# Fitting a minibinder to an RNA 2',3'-cyclic phosphodiesterase

An arginine, set in a loop between a glycine and a lysine, is the landmark of this site on the RNA 2',3'-cyclic phosphodiesterase from Roseovarius. All structures and binding outcomes here are computed predictions, not assay results.

Target: MRSFIAIPVPEEQADPLLDVQHALEVGRPVPPENWHVTLAFLGNQTEDVLEHLHDRLSELEAPEFDMRIAGVDIFGGRKPSLLYAAVDSSEPLSHLRKKVRQVVRNAGIDLPRERFRPHVTLARFRKRLTMLETQRIAGVLEGWGDVEAGVLPVGHFTLYRSIAGPDGMIYEPLAEYPLGQRQDGA

Starting minibinder: MLDDGMTLEEFRAAAREVAEEKGAEPLYPLIDALYQLVKNAGPRKKRRFKRRARRRLENVNEPPF

Predicted structure:
Amino acid sequence: MRSFIAIPVPEEQADPLLDVQHALEVGRPVPPENWHVTLAFLGNQTEDVLEHLHDRLSELEAPEFDMRIAGVDIFGGRKPSLLYAAVDSSEPLSHLRKKVRQVVRNAGIDLPRERFRPHVTLARFRKRLTMLETQRIAGVLEGWGDVEAGVLPVGHFTLYRSIAGPDGMIYEPLAEYPLGQRQDGA
Amino acid sequence: MLDDGMTLEEFRAAAREVAEEKGAEPLYPLIDALYQLVKNAGPRKKRRFKRRARRRLENVNEPPF
Repeated sequence: MRSFIAIPVPEEQADPLLDVQHALEVGRPVPPENWHVTLAFLGNQTEDVLEHLHDRLSELEAPEFDMRIAGVDIFGGRKPSLLYAAVDSSEPLSHLRKKVRQVVRNAGIDLPRERFRPHVTLARFRKRLTMLETQRIAGVLEGWGDVEAGVLPVGHFTLYRSIAGPDGMIYEPLAEYPLGQRQDGA
Repeated sequence: MLDDGMTLEEFRAAAREVAEEKGAEPLYPLIDALYQLVKNAGPRKKRRFKRRARRRLENVNEPPF
């Protein structure tokens, strides 16, 4: 079962990202119901492993926090591969990711060491882009690169399974895990 | 080397060379398209263009996640 752990990003909490997707008209847009910030990618796991992981994730304690989504860019690989909205790094977000990944590793799932770059993927590009497509991407980066997409409360995170559907990936929530009350803002 | 002190045209030419050196030639058409949008813009947009182009070229070997 292909699975991952993420913070869902509801469309109504990040409305300006729809305008970015509509202005882009290049590649395959990520449907708004699939917008998320990934905390851990689990790969293919058995149901027994996921059930054990679920029990440990249910015990995880971390405060709720606000998450700011602002800015749009492409990944800076050797070629443009996707467009994303940037998510501000913050201590609470980094803390949550660290705790989630520790629980995942303690369940015996190998997670490679990675720099955390919180983001929301908005569209994916094919390997080859035409000059017109490249110009459209440039127009979006120049016009929308500083977009203020929203500040959303993060009150839970979700374990998803990924299913290949006829119209793209379907992300099915398997479980939701509530966060606790804010530590210093309460 | 991409220097913030370069003229915008000097920066464009240097960015092409850096992209070739890093094996990231497919990034240059995007950088050039952005240059065309900002070449007659004010100093703030030109500085932003330079900063972002440098970041994209410096990060060519970083993992996507």

That arginine is target R78, and binder A24, P26 and L27 lie against its loop. Binder L30, L34 and L37 cover a target helix around A138. The binder's third helix pairs positive charges with target D73, E142 and D146, and its tail reaches target R115, R117 and H119. Each round makes changes to the incumbent, the best binder so far.

1. What do L37F and R48L do to the starting design? Predicted binding is much weaker. Binder F37 keeps the leucine's contacts with target A138 and E142 and adds G139, but L48 gives up the arginine's salt bridges to target E142 and D146. Removing a positive charge beside these acids is a plausible cost, though the two changes cannot be separated.

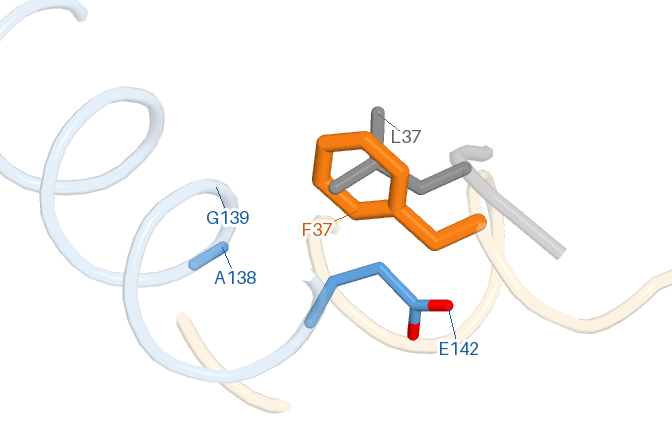
L37F beside target A138, G139 and E142, with the old side chain gray, the new one orange and target residues blue. These views use one predicted model apiece and draw its polar contacts as dashes; the text counts only contacts that most of the models share.

2. How does the aromatic pair L27F and L30Y fare? It ranks far lower, with no reliable placement on the target. In the incumbent, L27 rests on target K79 and P80, while L30 nestles among target I74, I137, A138 and L141. The rings may be too bulky for these spaces.

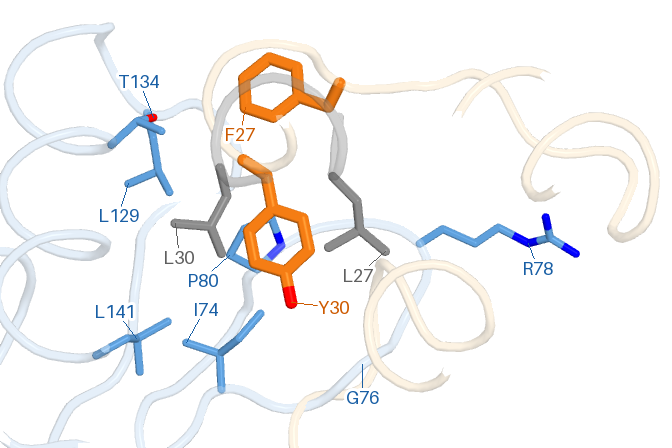
L27F and L30Y overlaid on the earlier pose, near target I74, P80, T134 and L141.

3. What about D4E and N61D, both in loops? The variant comes out ahead in the prediction and becomes the incumbent. Binder position 4 has no lasting target contact before or after. Position 61, previously unengaged, now forms a salt bridge with target R78. That charge pairing is the likelier explanation, although N61D is not tested alone.

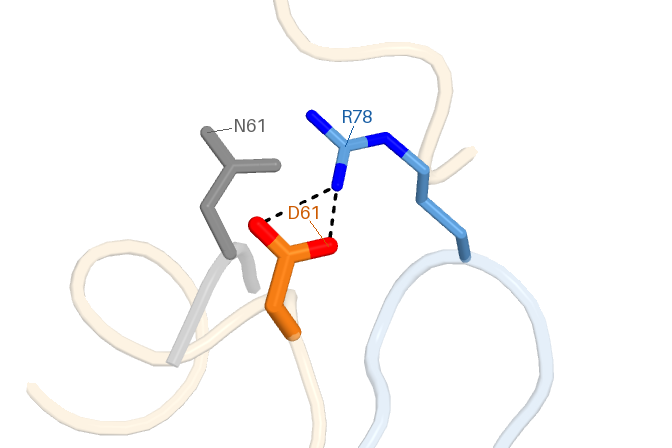
N61D beside target R78, with the old binder overlaid on the new pose.

4. What follows from A24P with P64L? Predicted binding is greatly reduced, and the binder's position becomes uncertain. In the incumbent, A24 touches target R78, while P64 has no regular partner. Adding a proline to a helix and removing one from the tail could each disturb the backbone.

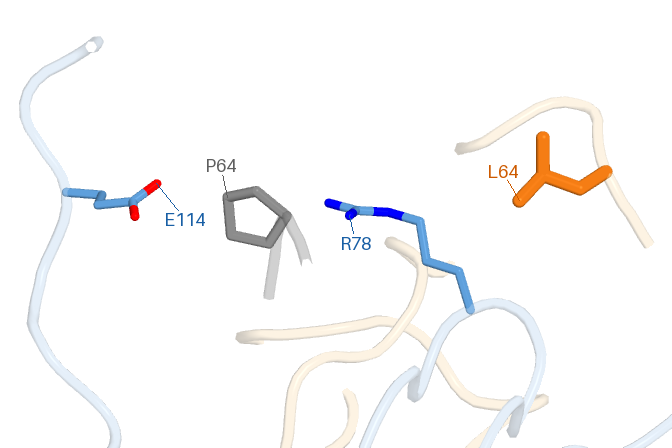
P64L overlaid on the earlier pose, with target R78 and E114.

5. Where do A41S and R56Y leave the design? Predicted binding is stronger, and both changes pass into the new incumbent. Binder position 41 stays clear of the interface. Y56 replaces the arginine's salt bridge to target D73 with a hydrogen bond and lies against D73 and I74. Binder R55 now pairs with target D73, while binder R52 leaves target D146 and meets L141. Tyrosine may suit this strand by offering both a packing surface and a hydroxyl, while its neighbors supply the charge.

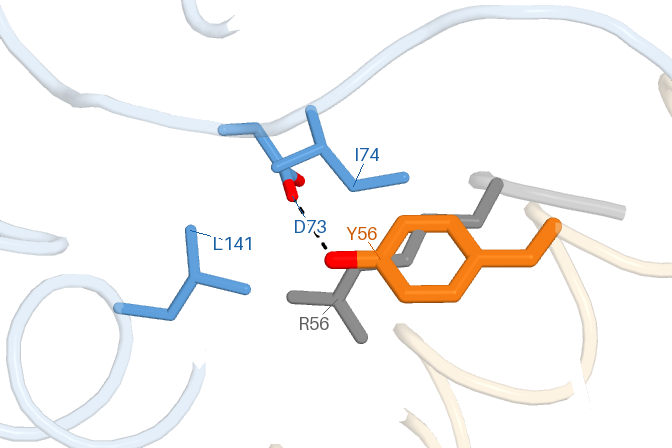
R56Y with target D73, I74 and L141.

6. Do A33H and V60T help or hurt? The pair ranks lower. Binder H33 settles against target T134 and Q135, which alanine only brushes, and T60 grazes target G77. However, binder D61 and E62 lose their salt bridges to target R78, R115 and R117, which may outweigh the added packing.

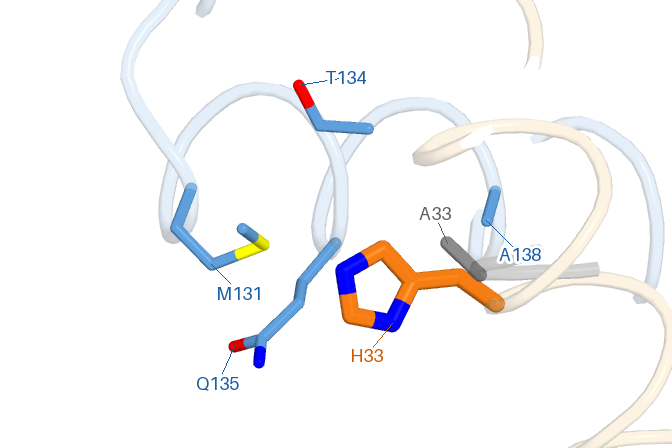
A33H with target M131, T134, Q135 and A138.

7. What happens when L27F is combined with E62Q? The design falls far behind in the prediction, and no dependable pose emerges. The changes enlarge a leucine lying along target R78, K79 and P80 and neutralize the partner of target R115 and R117. Either could be responsible.

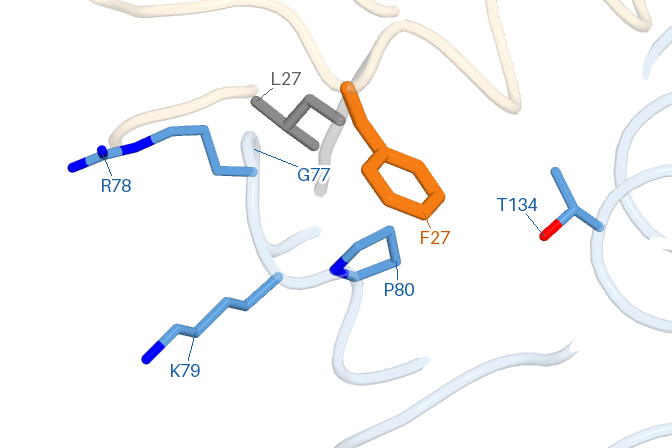
L27F with target R78, K79 and P80.

8. How do P26Q and V60W compare with the incumbent? They are far inferior by the score. Binder W60 reaches target I74, G76 and G77, where valine only skims the loop. Q26 gives up the proline's contact with target K79, and the binder's tail loses its salt bridges. The large ring may gain its place by displacing the tail.

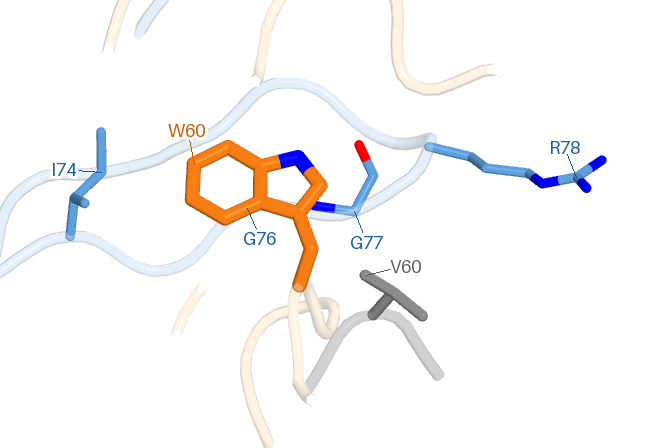
V60W with target I74, G76, G77 and R78.

9. What comes of A33L and V60I, both larger and still hydrophobic? Predicted binding is much weaker, with no trustworthy arrangement of the complex. In the incumbent, A33 hardly reaches the target helix and V60 hardly reaches the R78 loop, so the contacts do not explain the drop.

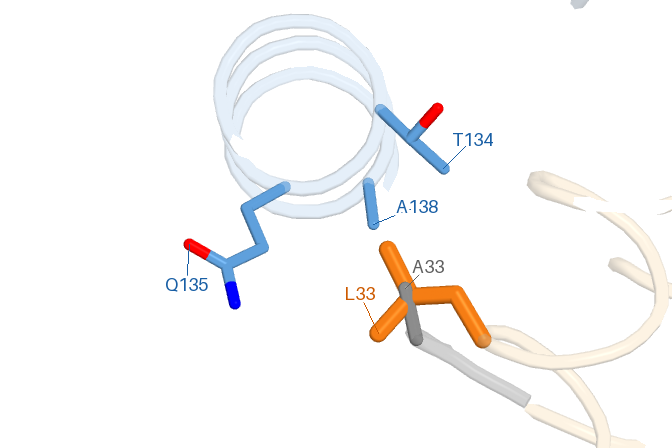
A33L with target T134, Q135 and A138.

10. What if D61N restores the asparagine while F65Y adds a hydroxyl? Predicted binding is essentially unchanged, and the incumbent stays. Binder N61 holds target R78 through a hydrogen bond in place of the salt bridge, and Y65 sits against target F75, R117 and H119 as phenylalanine does. A neutral partner for R78 may therefore suffice, unless the tyrosine offsets a loss.

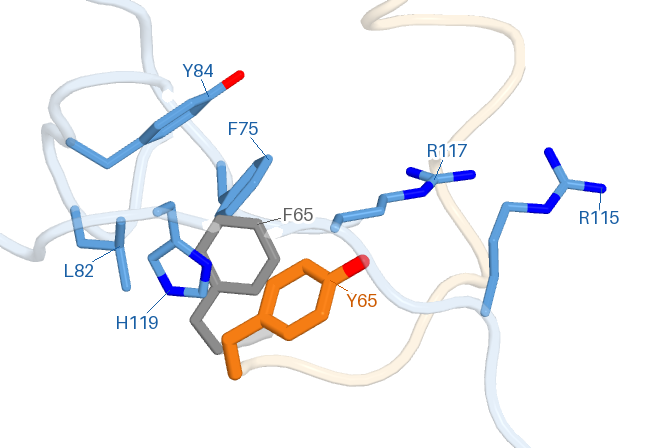
F65Y with target F75, R117 and H119.

11. How does the design respond to L27I and L37M? It ranks far lower and cannot be placed with confidence. Both changes preserve hydrophobicity, at the target's R78 loop and at target A138 and E142 respectively. This suggests that leucine's shape matters in at least one of those places.

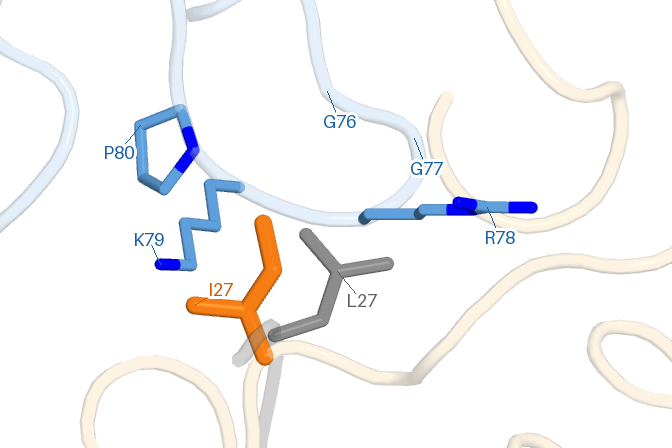
L27I with target G77, R78, K79 and P80.

12. And L27Y together with P63Q? Predicted binding is sharply reduced. Binder Y27 keeps target K79 and P80 but not R78, and Q63 finds target F41, where proline has no stable contact. The whole binder shifts, and its K22, A24 and P26 lose their hold on the target loop. Every replacement of L27 so far accompanies a large drop, though always alongside another change.

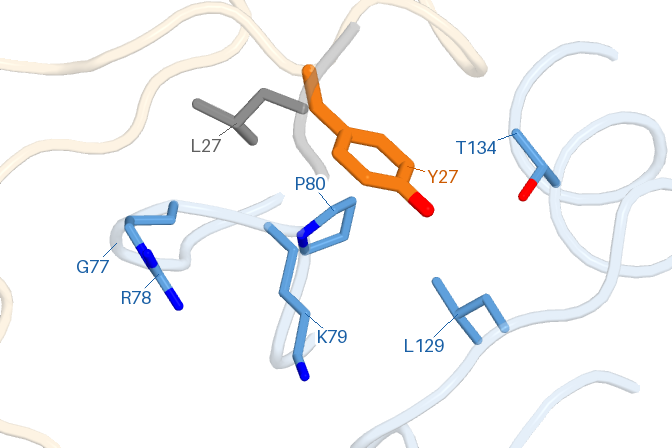
L27Y with target R78, K79, P80 and L129.

13. What is the effect of A24E and F65T? This round comes out behind in the prediction. Binder E24 touches target G77 as well as R78, but forms no salt bridge. T65 trades the ring's packing on target F75, R117 and H119 for a backbone hydrogen bond to target R124, and the tail's salt bridges disappear. The ring may help to position the tail.

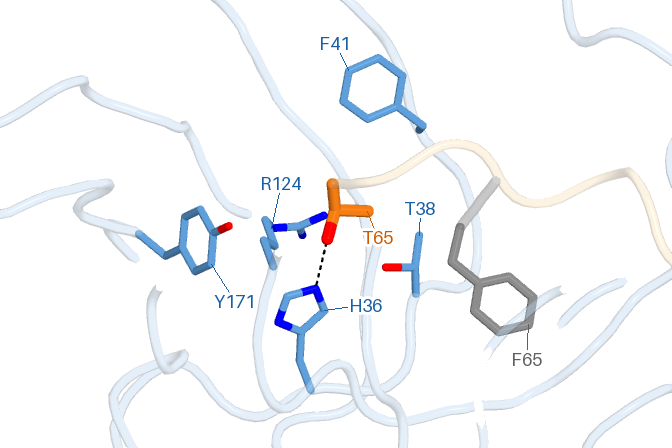
F65T near target T38, F41 and R124, with the old binder overlaid on the new pose.

14. Which way do K45R and Y56N move the prediction? The variant ranks far lower. Binder R45 retains the salt bridge to target E142. N56 still hydrogen-bonds to target D73 but no longer packs against D73 or I74, and binder L27 slips off target K79 and P80. A hydrogen bond alone seems insufficient at position 56.

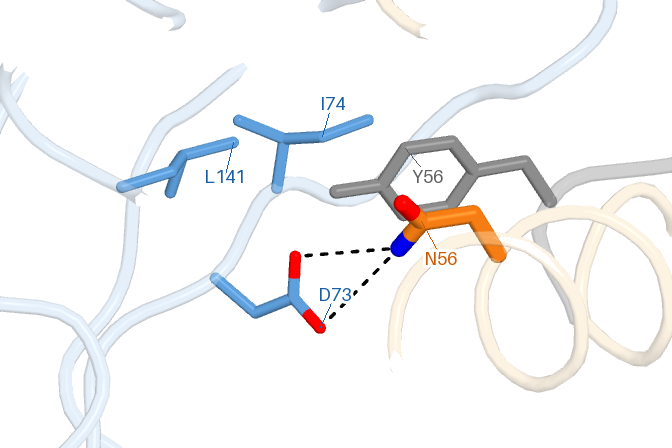
Y56N with target D73, I74 and L141.

15. What about Y56K with E62I? Predicted binding is much weaker. Binder K56 pairs with target D73 and touches I74, much as the starting arginine does. I62 leans on target R117 but cannot keep the glutamate's salt bridges to R115 and R117. Losing the ring, the acid or both may account for the result.

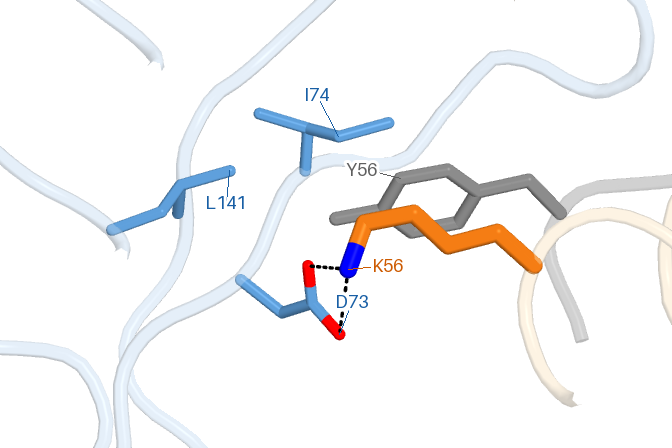
Y56K with target D73, I74 and L141.

16. How do A24W and Y56L fare? They finish far behind in the prediction. Binder W24 adds contact with target G77, while L56 keeps target I74 but loses D73. Binder K22 and D61 also let go of target R78. Tryptophan may crowd that loop, and leucine lacks a polar group for the aspartate.

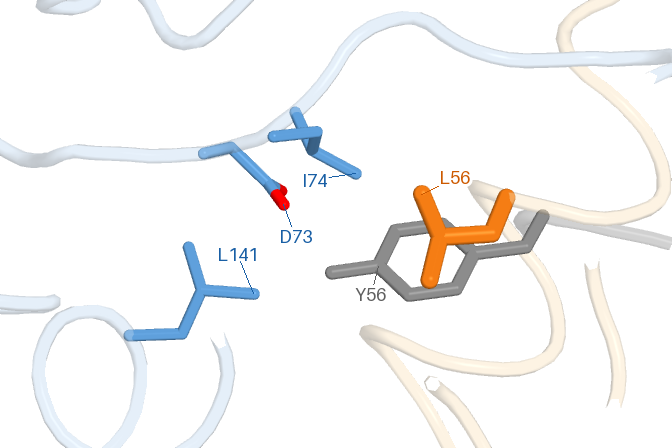
Y56L with target D73, I74 and L141.

17. What results from L37R and D61N? The pair is far inferior by the score. Binder R37 keeps the leucine's contacts and adds a salt bridge to target E142, yet binder K22, A24 and residue 61 all lose target R78. Since D61N is tolerated in round 10, albeit with F65Y, suspicion falls mainly on L37R.

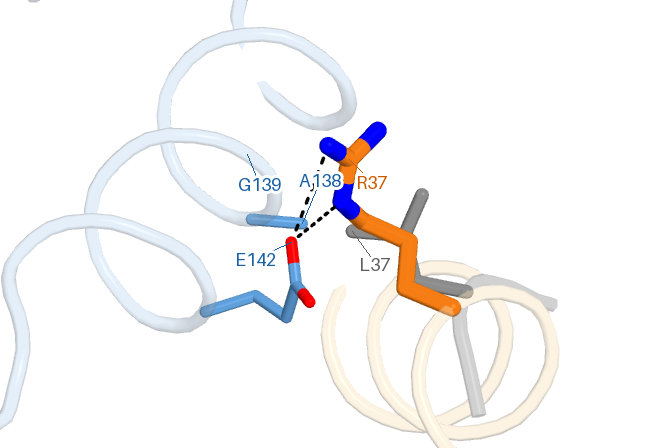
L37R with target A138, G139 and E142.

The best design is the incumbent from round 5, carrying D4E, A41S, R56Y and N61D. Its predicted binding is much stronger than the starting design's, and its interface is modelled with confidence.

Final minibinder: MLDEGMTLEEFRAAAREVAEEKGAEPLYPLIDALYQLVKNSGPRKKRRFKRRARRYLENVDEPPF

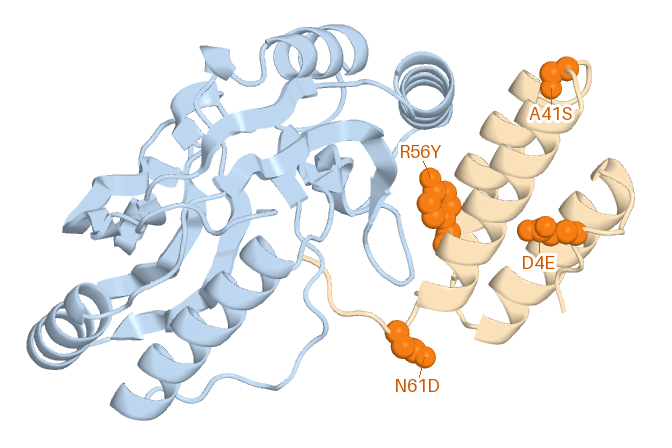
The final complex, with the target pale blue, the binder pale orange and side chains that differ from the start as orange spheres.

The predictions favor a leucine face on the binder's second helix, with L27 against the target's R78 loop and L30, L34 and L37 around target A138. Compact A24 and P26 complete the fit to the loop. On the third helix, they favor tyrosine at 56, which both packs and hydrogen-bonds at target D73 and I74, with positive residues at 45, 48, 52 and 55 facing the target's acids. The favored tail has an aspartate or possibly an asparagine at 61 for target R78, an acid at 62 for target R115 and R117, and an aromatic ring at 65.

Because the changes come in pairs, the cautions are inferences. The predictions argue against reshaping the leucines, removing the charge at binder 48 or 62, and adding bulk at binder 24, 33 or 60, where new contacts tend to come at the expense of the tail's salt bridges.